# Exploring a minibinder against an ACT domain, swap by swap

The target is an ACT domain-containing protein from Coriobacteriia, and the sequence used here may be just one domain of it.

Target sequence: MESAMIDQLTVCLPNEPGKLAQMSRAMGANNIQIHALMVADTTDFGIIRIVCDRPQDALSLLLGLGYDATLTQVVGIEVSDVPGGLGVLLDHLASADLNVEYAYTCPMGGRTVDIVKVTGEPLAIKLRESGLMMVSAEELCTPRQIV

The site is a face of strands and their adjoining loops. It offers nonpolar groups at C12, L13, P14, F45 and I47, polar ones at Q8, T10, T70, T72 and Y102, a positive R49, and the acids D44, D68, E101 and E121. The binder, 94 residues long, meets it mainly with its third and fourth helices.

Starting binder: GDEEVIEEFEKLVEAAEKGELTIEELFELFRAAVRFAKENKAVDPDLVAALRYLKRKIKEAEAEGDEEKLKKFRKAFVKVLRELLDKIKKKLKQ

Predicted starting complex, target first:
Amino acid sequence: MESAMIDQLTVCLPNEPGKLAQMSRAMGANNIQIHALMVADTTDFGIIRIVCDRPQDALSLLLGLGYDATLTQVVGIEVSDVPGGLGVLLDHLASADLNVEYAYTCPMGGRTVDIVKVTGEPLAIKLRESGLMMVSAEELCTPRQIV
Amino acid sequence: GDEEVIEEFEKLVEAAEKGELTIEELFELFRAAVRFAKENKAVDPDLVAALRYLKRKIKEAEAEGDEEKLKKFRKAFVKVLRELLDKIKKKLKQ
């Protein structure tokens, strides 16, 4: 199950103009490719969730620049790119007795991958028995080809 | 056991919500809650990251003497600490 988990970068930023752009430019200047990003806004600050090609390097970079960042384990699930596809995924997870805390789309050049934060005990067993098409961390670390 | 530790955390978080804990006591409660969560494989990294960020903002507000920011970020810190405890309790029920 270790290979089925993806390292998501979780960063806390102030709700101030330009802060997300500043962080994104720092990552780009260090050749880190962002595949997916979600902003979860609170009243007092923002939580930025990022799936990228080099999460360990990104974490080291951001910590070195003074950001409050960590890695969160999530799963990547390949889904059909059709209306209602997310609903099918969520129904499947519920039937496996897995709770979804959040989800967002990670486009993969012709494939659709949903990033999902799931909980449930025993997690590894429930994920394995779910039969879902999980995307490995290695697949996300492959640079996207421009077509 | 774990039920008695959870009851103690609940009392302390309730005191924090009532404004009865000092900043230092809040930070000690956070550290203890994270340690307990680690021991029980119940750490939510998103919430821990938020608490670390808010701790930094509280320290900055203290250094600046900005009482409005201090009150704002203290309130946010306690709210996230409540969420952390609730996640630990939920994990241990499973």
């Amino acid at each position: 199950m270790e290979s089925a988990m993806i390292d998501q970068l979780t960063v806390c930023l102030p709700n101030e103009p330009g802060k997300l752009a500043q962080m994104s430019r720092a990552m780009g200047a260090n050749n880190i490719q962002i595949h997916a990003l979600m902003v979860a806004d609170t009243t007092d600050f923002g939580i930025i969730r990022i799936v990228c090609d080099r999460p360990q390097d990104a974490l080291s970079l951001l910590l070195g620049l003074g950001y409050d960042a960590t890695l969160t384990q999530v799963v990547g699930i390949e889904v059909s790119d059709v209306p209602g596809g997310l609903g099918v995924l969520l129904d499947h997870l519920a039937s496996a007795d897995l709770n979804v805390e959040y989800a967002y789309t990670c486009p993969m050049g012709g494939r659709t991958v949903d990033i999902v934060k799931v909980t449930g005990e025993p997690l590894a067993i429930k994920l394995r028995e779910s039969g879902l098409m999980m995307v490995s961390a290695e697949e996300l670390c492959t640079p996207r080809q421009i077509v | 056991g774990d039920e008695e530790v959870i009851e103690e955390f609940e009392k302390l978080v309730e005191a924090a919500e009532k404004g009865e804990l000092t900043i230092e006591e809040l930070f000690e409660l956070f550290r203890a809650a994270v340690r307990f969560a680690k021991e029980n494989k119940a750490v939510d990294p998103d919430l821990v990251a938020a608490l670390r960020y808010l701790k930094r903002k509280i320290k900055e507000a203290e250094a600046e003497g900005d009482e409005e920011k201090l009150k704002k970020f203290r309130k946010a810190f306690v709210k996230v600490l409540r969420e952390l405890l609730d996640k630990i309790k939920k994990k241990l029920k499973q």

Nothing here has been tested at the bench: all structures and effects on binding are a model's predictions.

## 1. R52E and Q94K

The first mutant swaps R to E at position 52 and Q to K at position 94, and is a far poorer predicted binder. Originally, the binder's R52 grazes target D68 and its Q94 rests against target E121. The mutant cannot be placed reliably. A new acid near D68 might be repelled, but the two swaps cannot be separated.

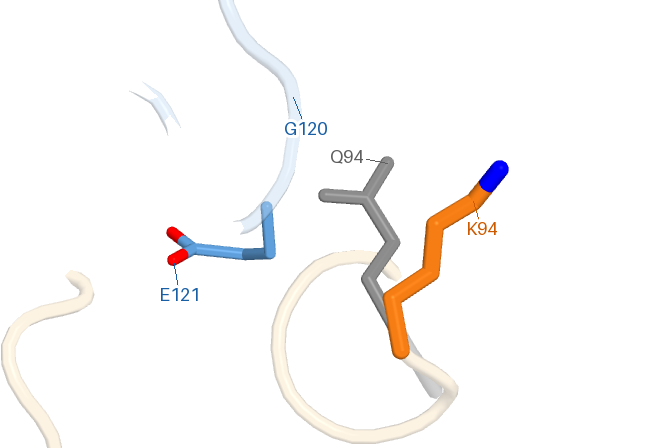
Q94K near target G120 and E121, overlaid on the earlier pose, with the old side chain gray, the new one orange and target residues blue. These views use one predicted model apiece and draw its polar contacts as dashes; the text counts only contacts that most of the models share.

## 2. R52Y and Q94H

Swapping R to Y at position 52 and Q to H at position 94 is disfavored by the calculation. Again the pose is uncertain. Both mutants so far remove a positive charge near target D68, a possible common cause, though both also alter the binder's last residue.

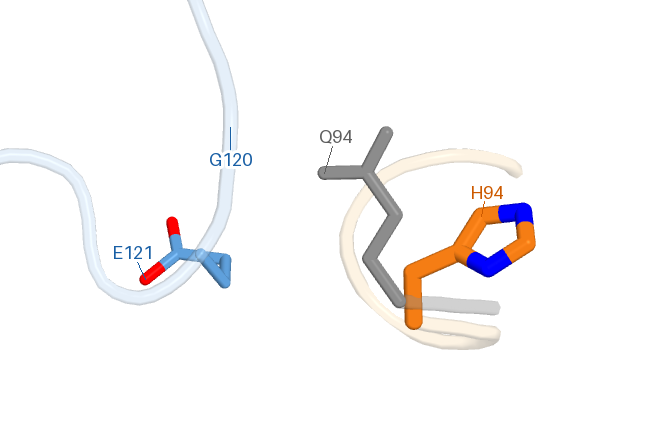
Q94H beside target G120 and E121.

## 3. A50L and K90Y

With A to L at position 50 and K to Y at position 90, the predicted effect is strongly negative. The binder's A50 lies against target F45, while its K90 only brushes target N99. Leucine looks a natural partner for an aromatic ring, but this mutant has no dependable pose, and either swap could be responsible.

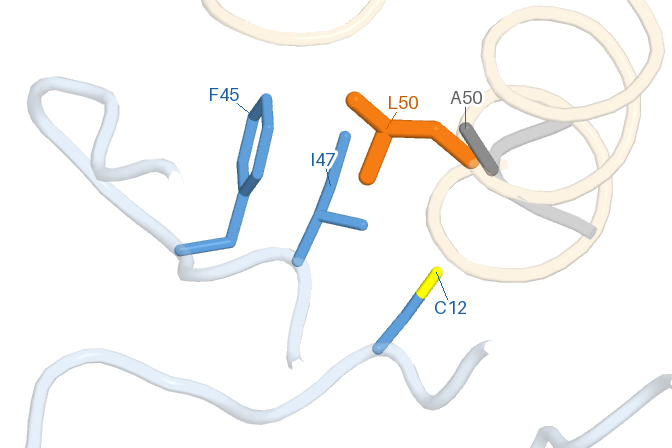
A50L with target C12, F45 and I47.

## 4. P45S and R56M

Combining P to S at position 45 with R to M at position 56 is expected to give a much weaker binder. The binder's proline sits against target T72, and its arginine forms a salt bridge, a pairing of opposite charges, with target D68. Methionine cannot make that bridge, which may contribute, but the new placement is too uncertain to tell.

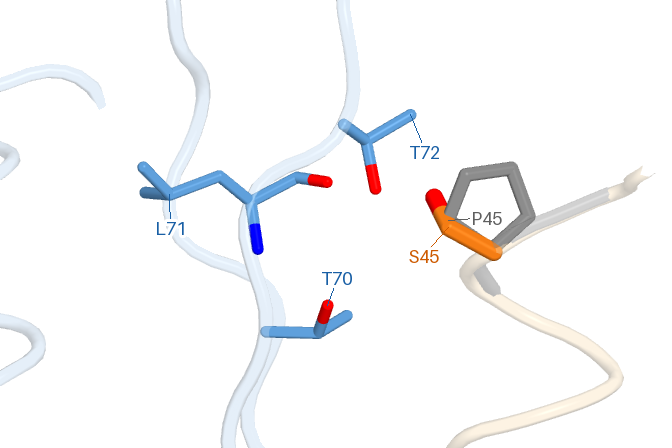
P45S overlaid on the earlier pose, near target T70, L71 and T72.

## 5. A50Q and K72R

A to Q at position 50, together with K to R at position 72, is favored by the calculation. Where alanine reached only target F45, glutamine also lies against C12 and I47. The binder's R72 keeps the lysine's contact with target D44 and adds a salt bridge. Fuller packing and charge pairing could both help, so neither gets sole credit. This mutant becomes the running best.

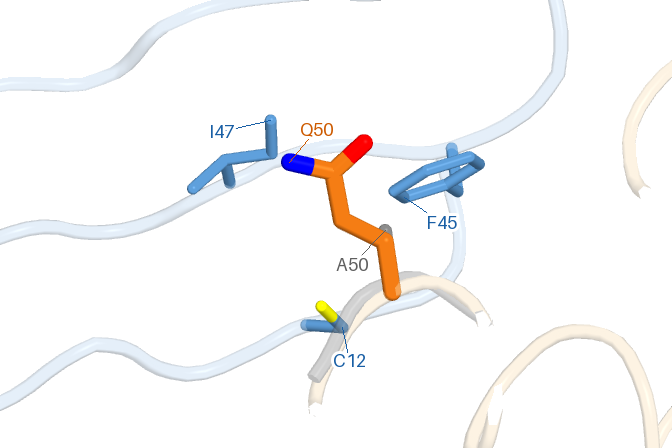
A50Q among target C12, F45 and I47.

## 6. D46M and R72K

Next come D to M at position 46 and R to K at position 72, and the predicted effect is heavily negative. In the running best, binder D46 hydrogen-bonds to target T10, T72 and Y102 and forms a salt bridge with R49. Methionine is unsuited to those jobs, and no trustworthy pose emerges. Losing that network is a plausible cause, although the arginine bridging to target D44 goes too.

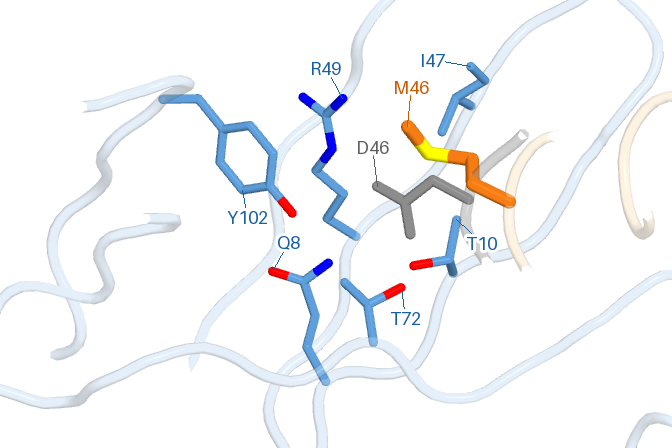
D46M with target Q8, T10, I47, R49, T72 and Y102.

## 7. Y53I

A single swap, Y to I at position 53, makes a much poorer predicted binder. The binder's tyrosine spreads across target C12, L13, P14, F45 and D68, whereas the isoleucine mutant finds no convincing placement. A shorter, branched side chain probably cannot cover the same surface as a flat ring.

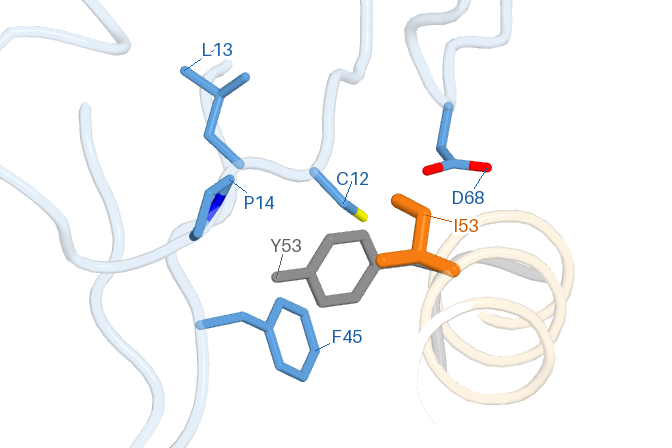
Y53I overlaid on the earlier pose, with target C12, L13, P14, F45 and D68.

## 8. P45L and R72A

The mutant with P to L at position 45 and R to A at position 72 is expected to be a weaker binder. Proline skims target T70, L71 and T72 in the running best, and leucine skims just T70 and L71. Alanine gives up the salt bridge to target D44 and hardly reaches it, while binder Q94 loses contact with target E121. The missing bridge is a reasonable suspect, though it is not tested alone.

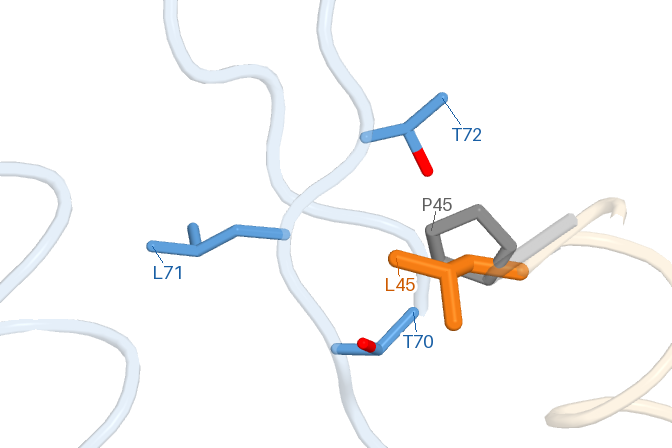
P45L beside target T70, L71 and T72.

## 9. R56Y

The calculation disfavors R to Y at position 56. The salt bridge to target D68 disappears, and tyrosine finds no lasting partner. Other binder residues step in: R52 bridges to D68, and Y53 gains a backbone hydrogen bond with it. These apparently fall short of replacing the original arginine.

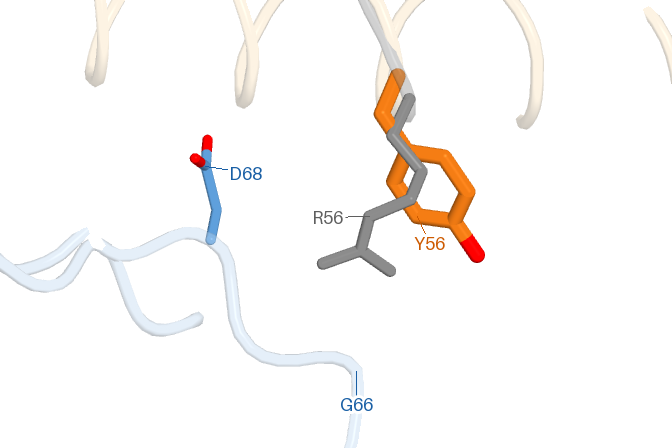
R56Y near target G66 and D68.

## 10. P45R and R56E

Pairing P to R at position 45 with R to E at position 56 yields a far poorer predicted binder. With the pose in doubt, the fate of the proline's light contacts around target T70 is unknown. Putting an acid where arginine paired with target D68 could turn attraction into repulsion, but the other swap may matter as well.

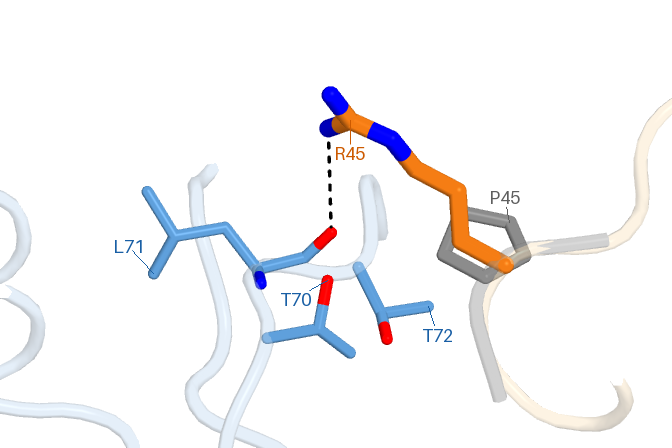
P45R beside target T70, L71 and T72.

## 11. Q94R

For Q to R at position 94, the predicted effect is about neutral. The binder's glutamine leans on target E121, but arginine holds no consistent contact despite its complementary charge. The end of the chain may be too mobile to secure a salt bridge.

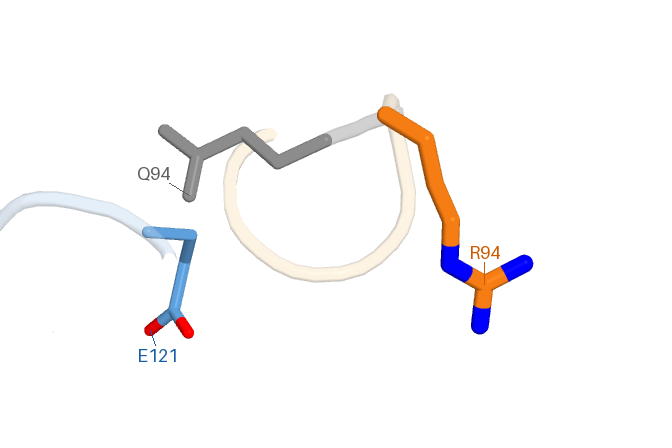
Q94R near target E121.

## 12. Q94L

Swapping Q to L at position 94 leaves predicted binding essentially unchanged. Leucine also lets go of target E121, suggesting that this contact is worth little. That tolerance casts more suspicion on position 52 in mutants 1 and 2.

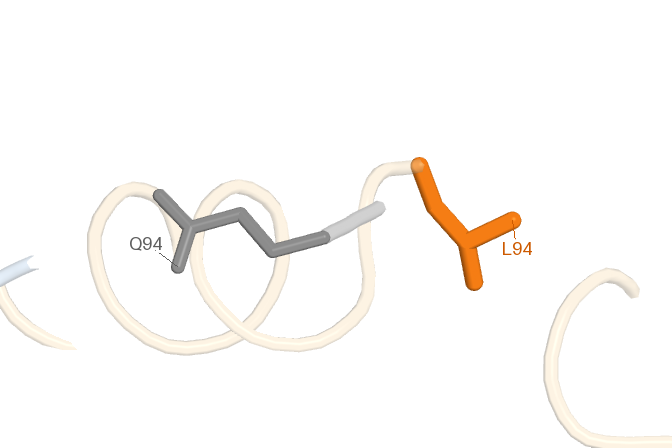
Q94L, with the old binder overlaid on the new pose and no target residue close enough to draw.

## 13. D46E

With D to E at position 46, the mutant is expected to be a much stronger binder. Glutamate keeps the hydrogen bonds to target T10, T72 and Y102 and the salt bridge to R49. It also adds a hydrogen bond to Q8 and nestles against Y102. The extra methylene seems to carry the same charge further into this polar cluster. E46 joins Q50 and R72 in the running best.

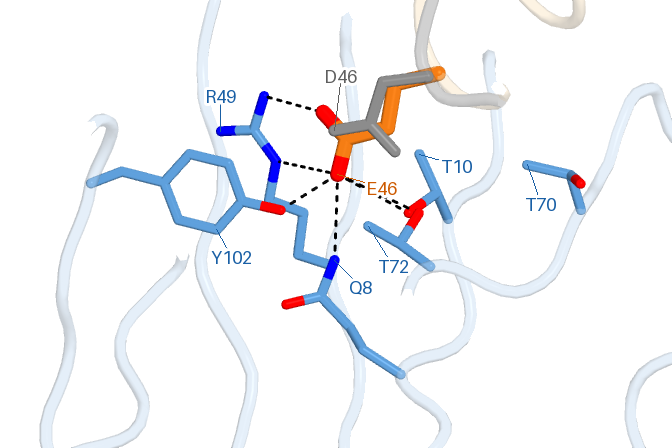
D46E among target Q8, T10, R49, T70, T72 and Y102.

## 14. K75R

The calculation is largely indifferent to K to R at position 75. Neither side chain engages the target persistently, so exchanging one positive charge for another presumably leaves the interface alone.

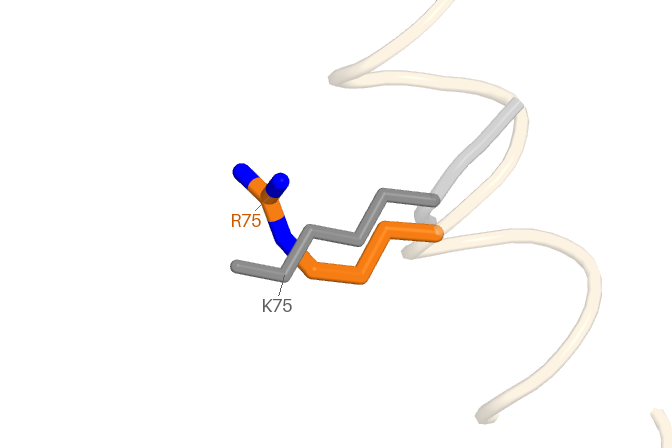
K75R, with no target residue near enough to draw.

## 15. L54E

L to E at position 54 is strongly disfavored by the calculation. Both side chains touch target F45, but the mutant loses a contact between binder A76 and target D44. Pressing a charge against a nonpolar ring likely costs favorable water interactions, so touching the same residue need not mean suiting it.

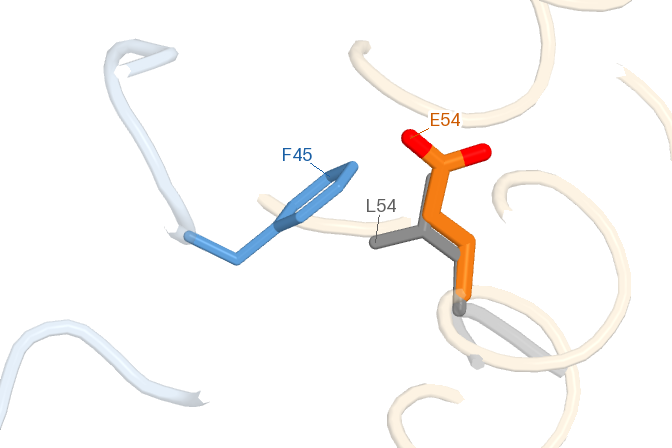
L54E against target F45.

## 16. Y53F

Y to F at position 53 gives an about equally good predicted binder. Phenylalanine covers the same target residues: C12, L13, P14, F45 and D68. Alongside the isoleucine result, this suggests that the ring matters and the hydroxyl is dispensable. The running best keeps tyrosine.

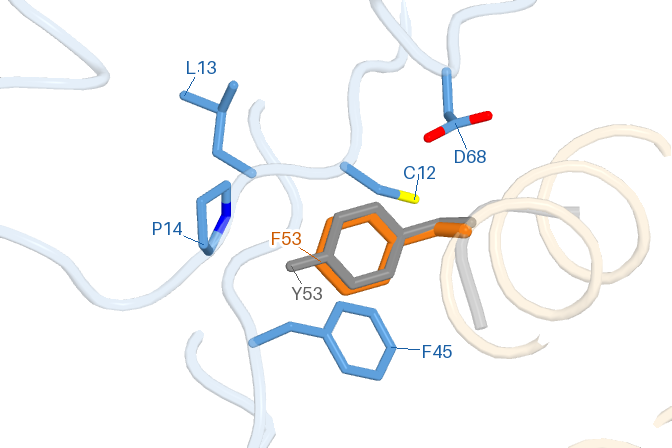
Y53F with target C12, L13, P14, F45 and D68.

## 17. A49T

For A to T at position 49, the predicted effect is positive. The binder's alanine meets only target T70, while threonine extends the contact to D68 and A69. A little more bulk appears to fill space along this strand, and the swap is kept.

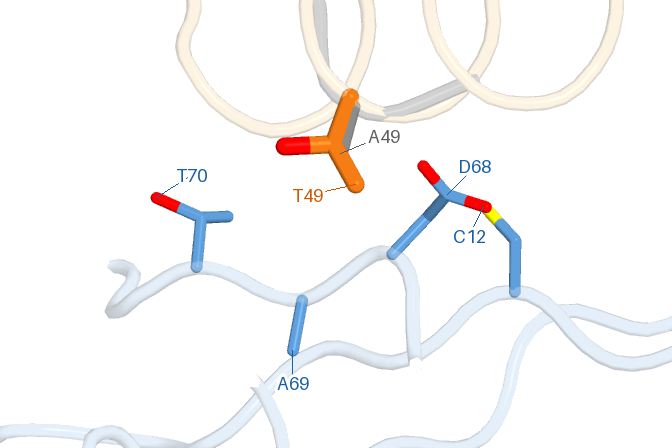
A49T with target C12, D68, A69 and T70.

## What this target wants

Mutant 17 is the best design overall, carrying D46E, A49T, A50Q and K72R. It is a far better predicted binder than the start, and its interface is modelled with confidence.

Final binder: GDEEVIEEFEKLVEAAEKGELTIEELFELFRAAVRFAKENKAVDPELVTQLRYLKRKIKEAEAEGDEEKLKRFRKAFVKVLRELLDKIKKKLKQ

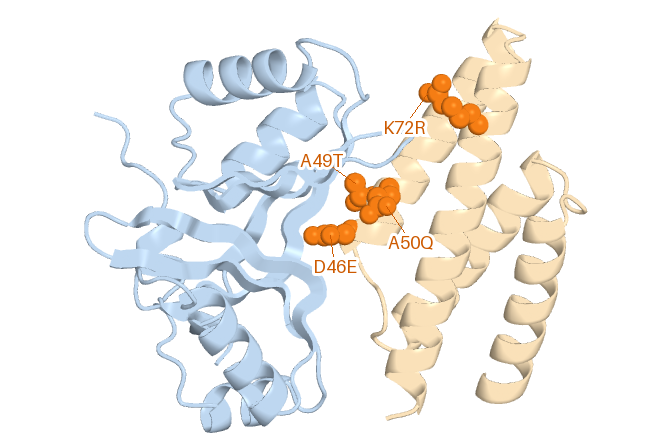
The final complex, with the target pale blue, the binder pale orange and side chains that differ from the start as orange spheres.

The predictions favor an interface centered on the binder's third helix. Position 46 does best with glutamate, reaching target R49 and the polar groups around T10. Position 53 wants an aromatic ring over target C12, P14 and F45, with a nonpolar leucine at 54 against F45. Threonine at 49 adds packing along target D68 to T70.

Glutamine at 50 and arginine at 72 are favored as a pair, the latter bridging to target D44. Arginine at 56 serves target D68, and R52 is probably worth keeping nearby. The binder's K87 and K91 pair with target E101 and E121, though neither was varied. Positions 75 and 94 tolerate the single swaps tried.

The calculations argue against losing the ring at 53, placing an acid at 54 or giving up the positive charge at 56. Less certainly, because the evidence comes from double swaps, they also discourage methionine at 46 and acids facing target D68.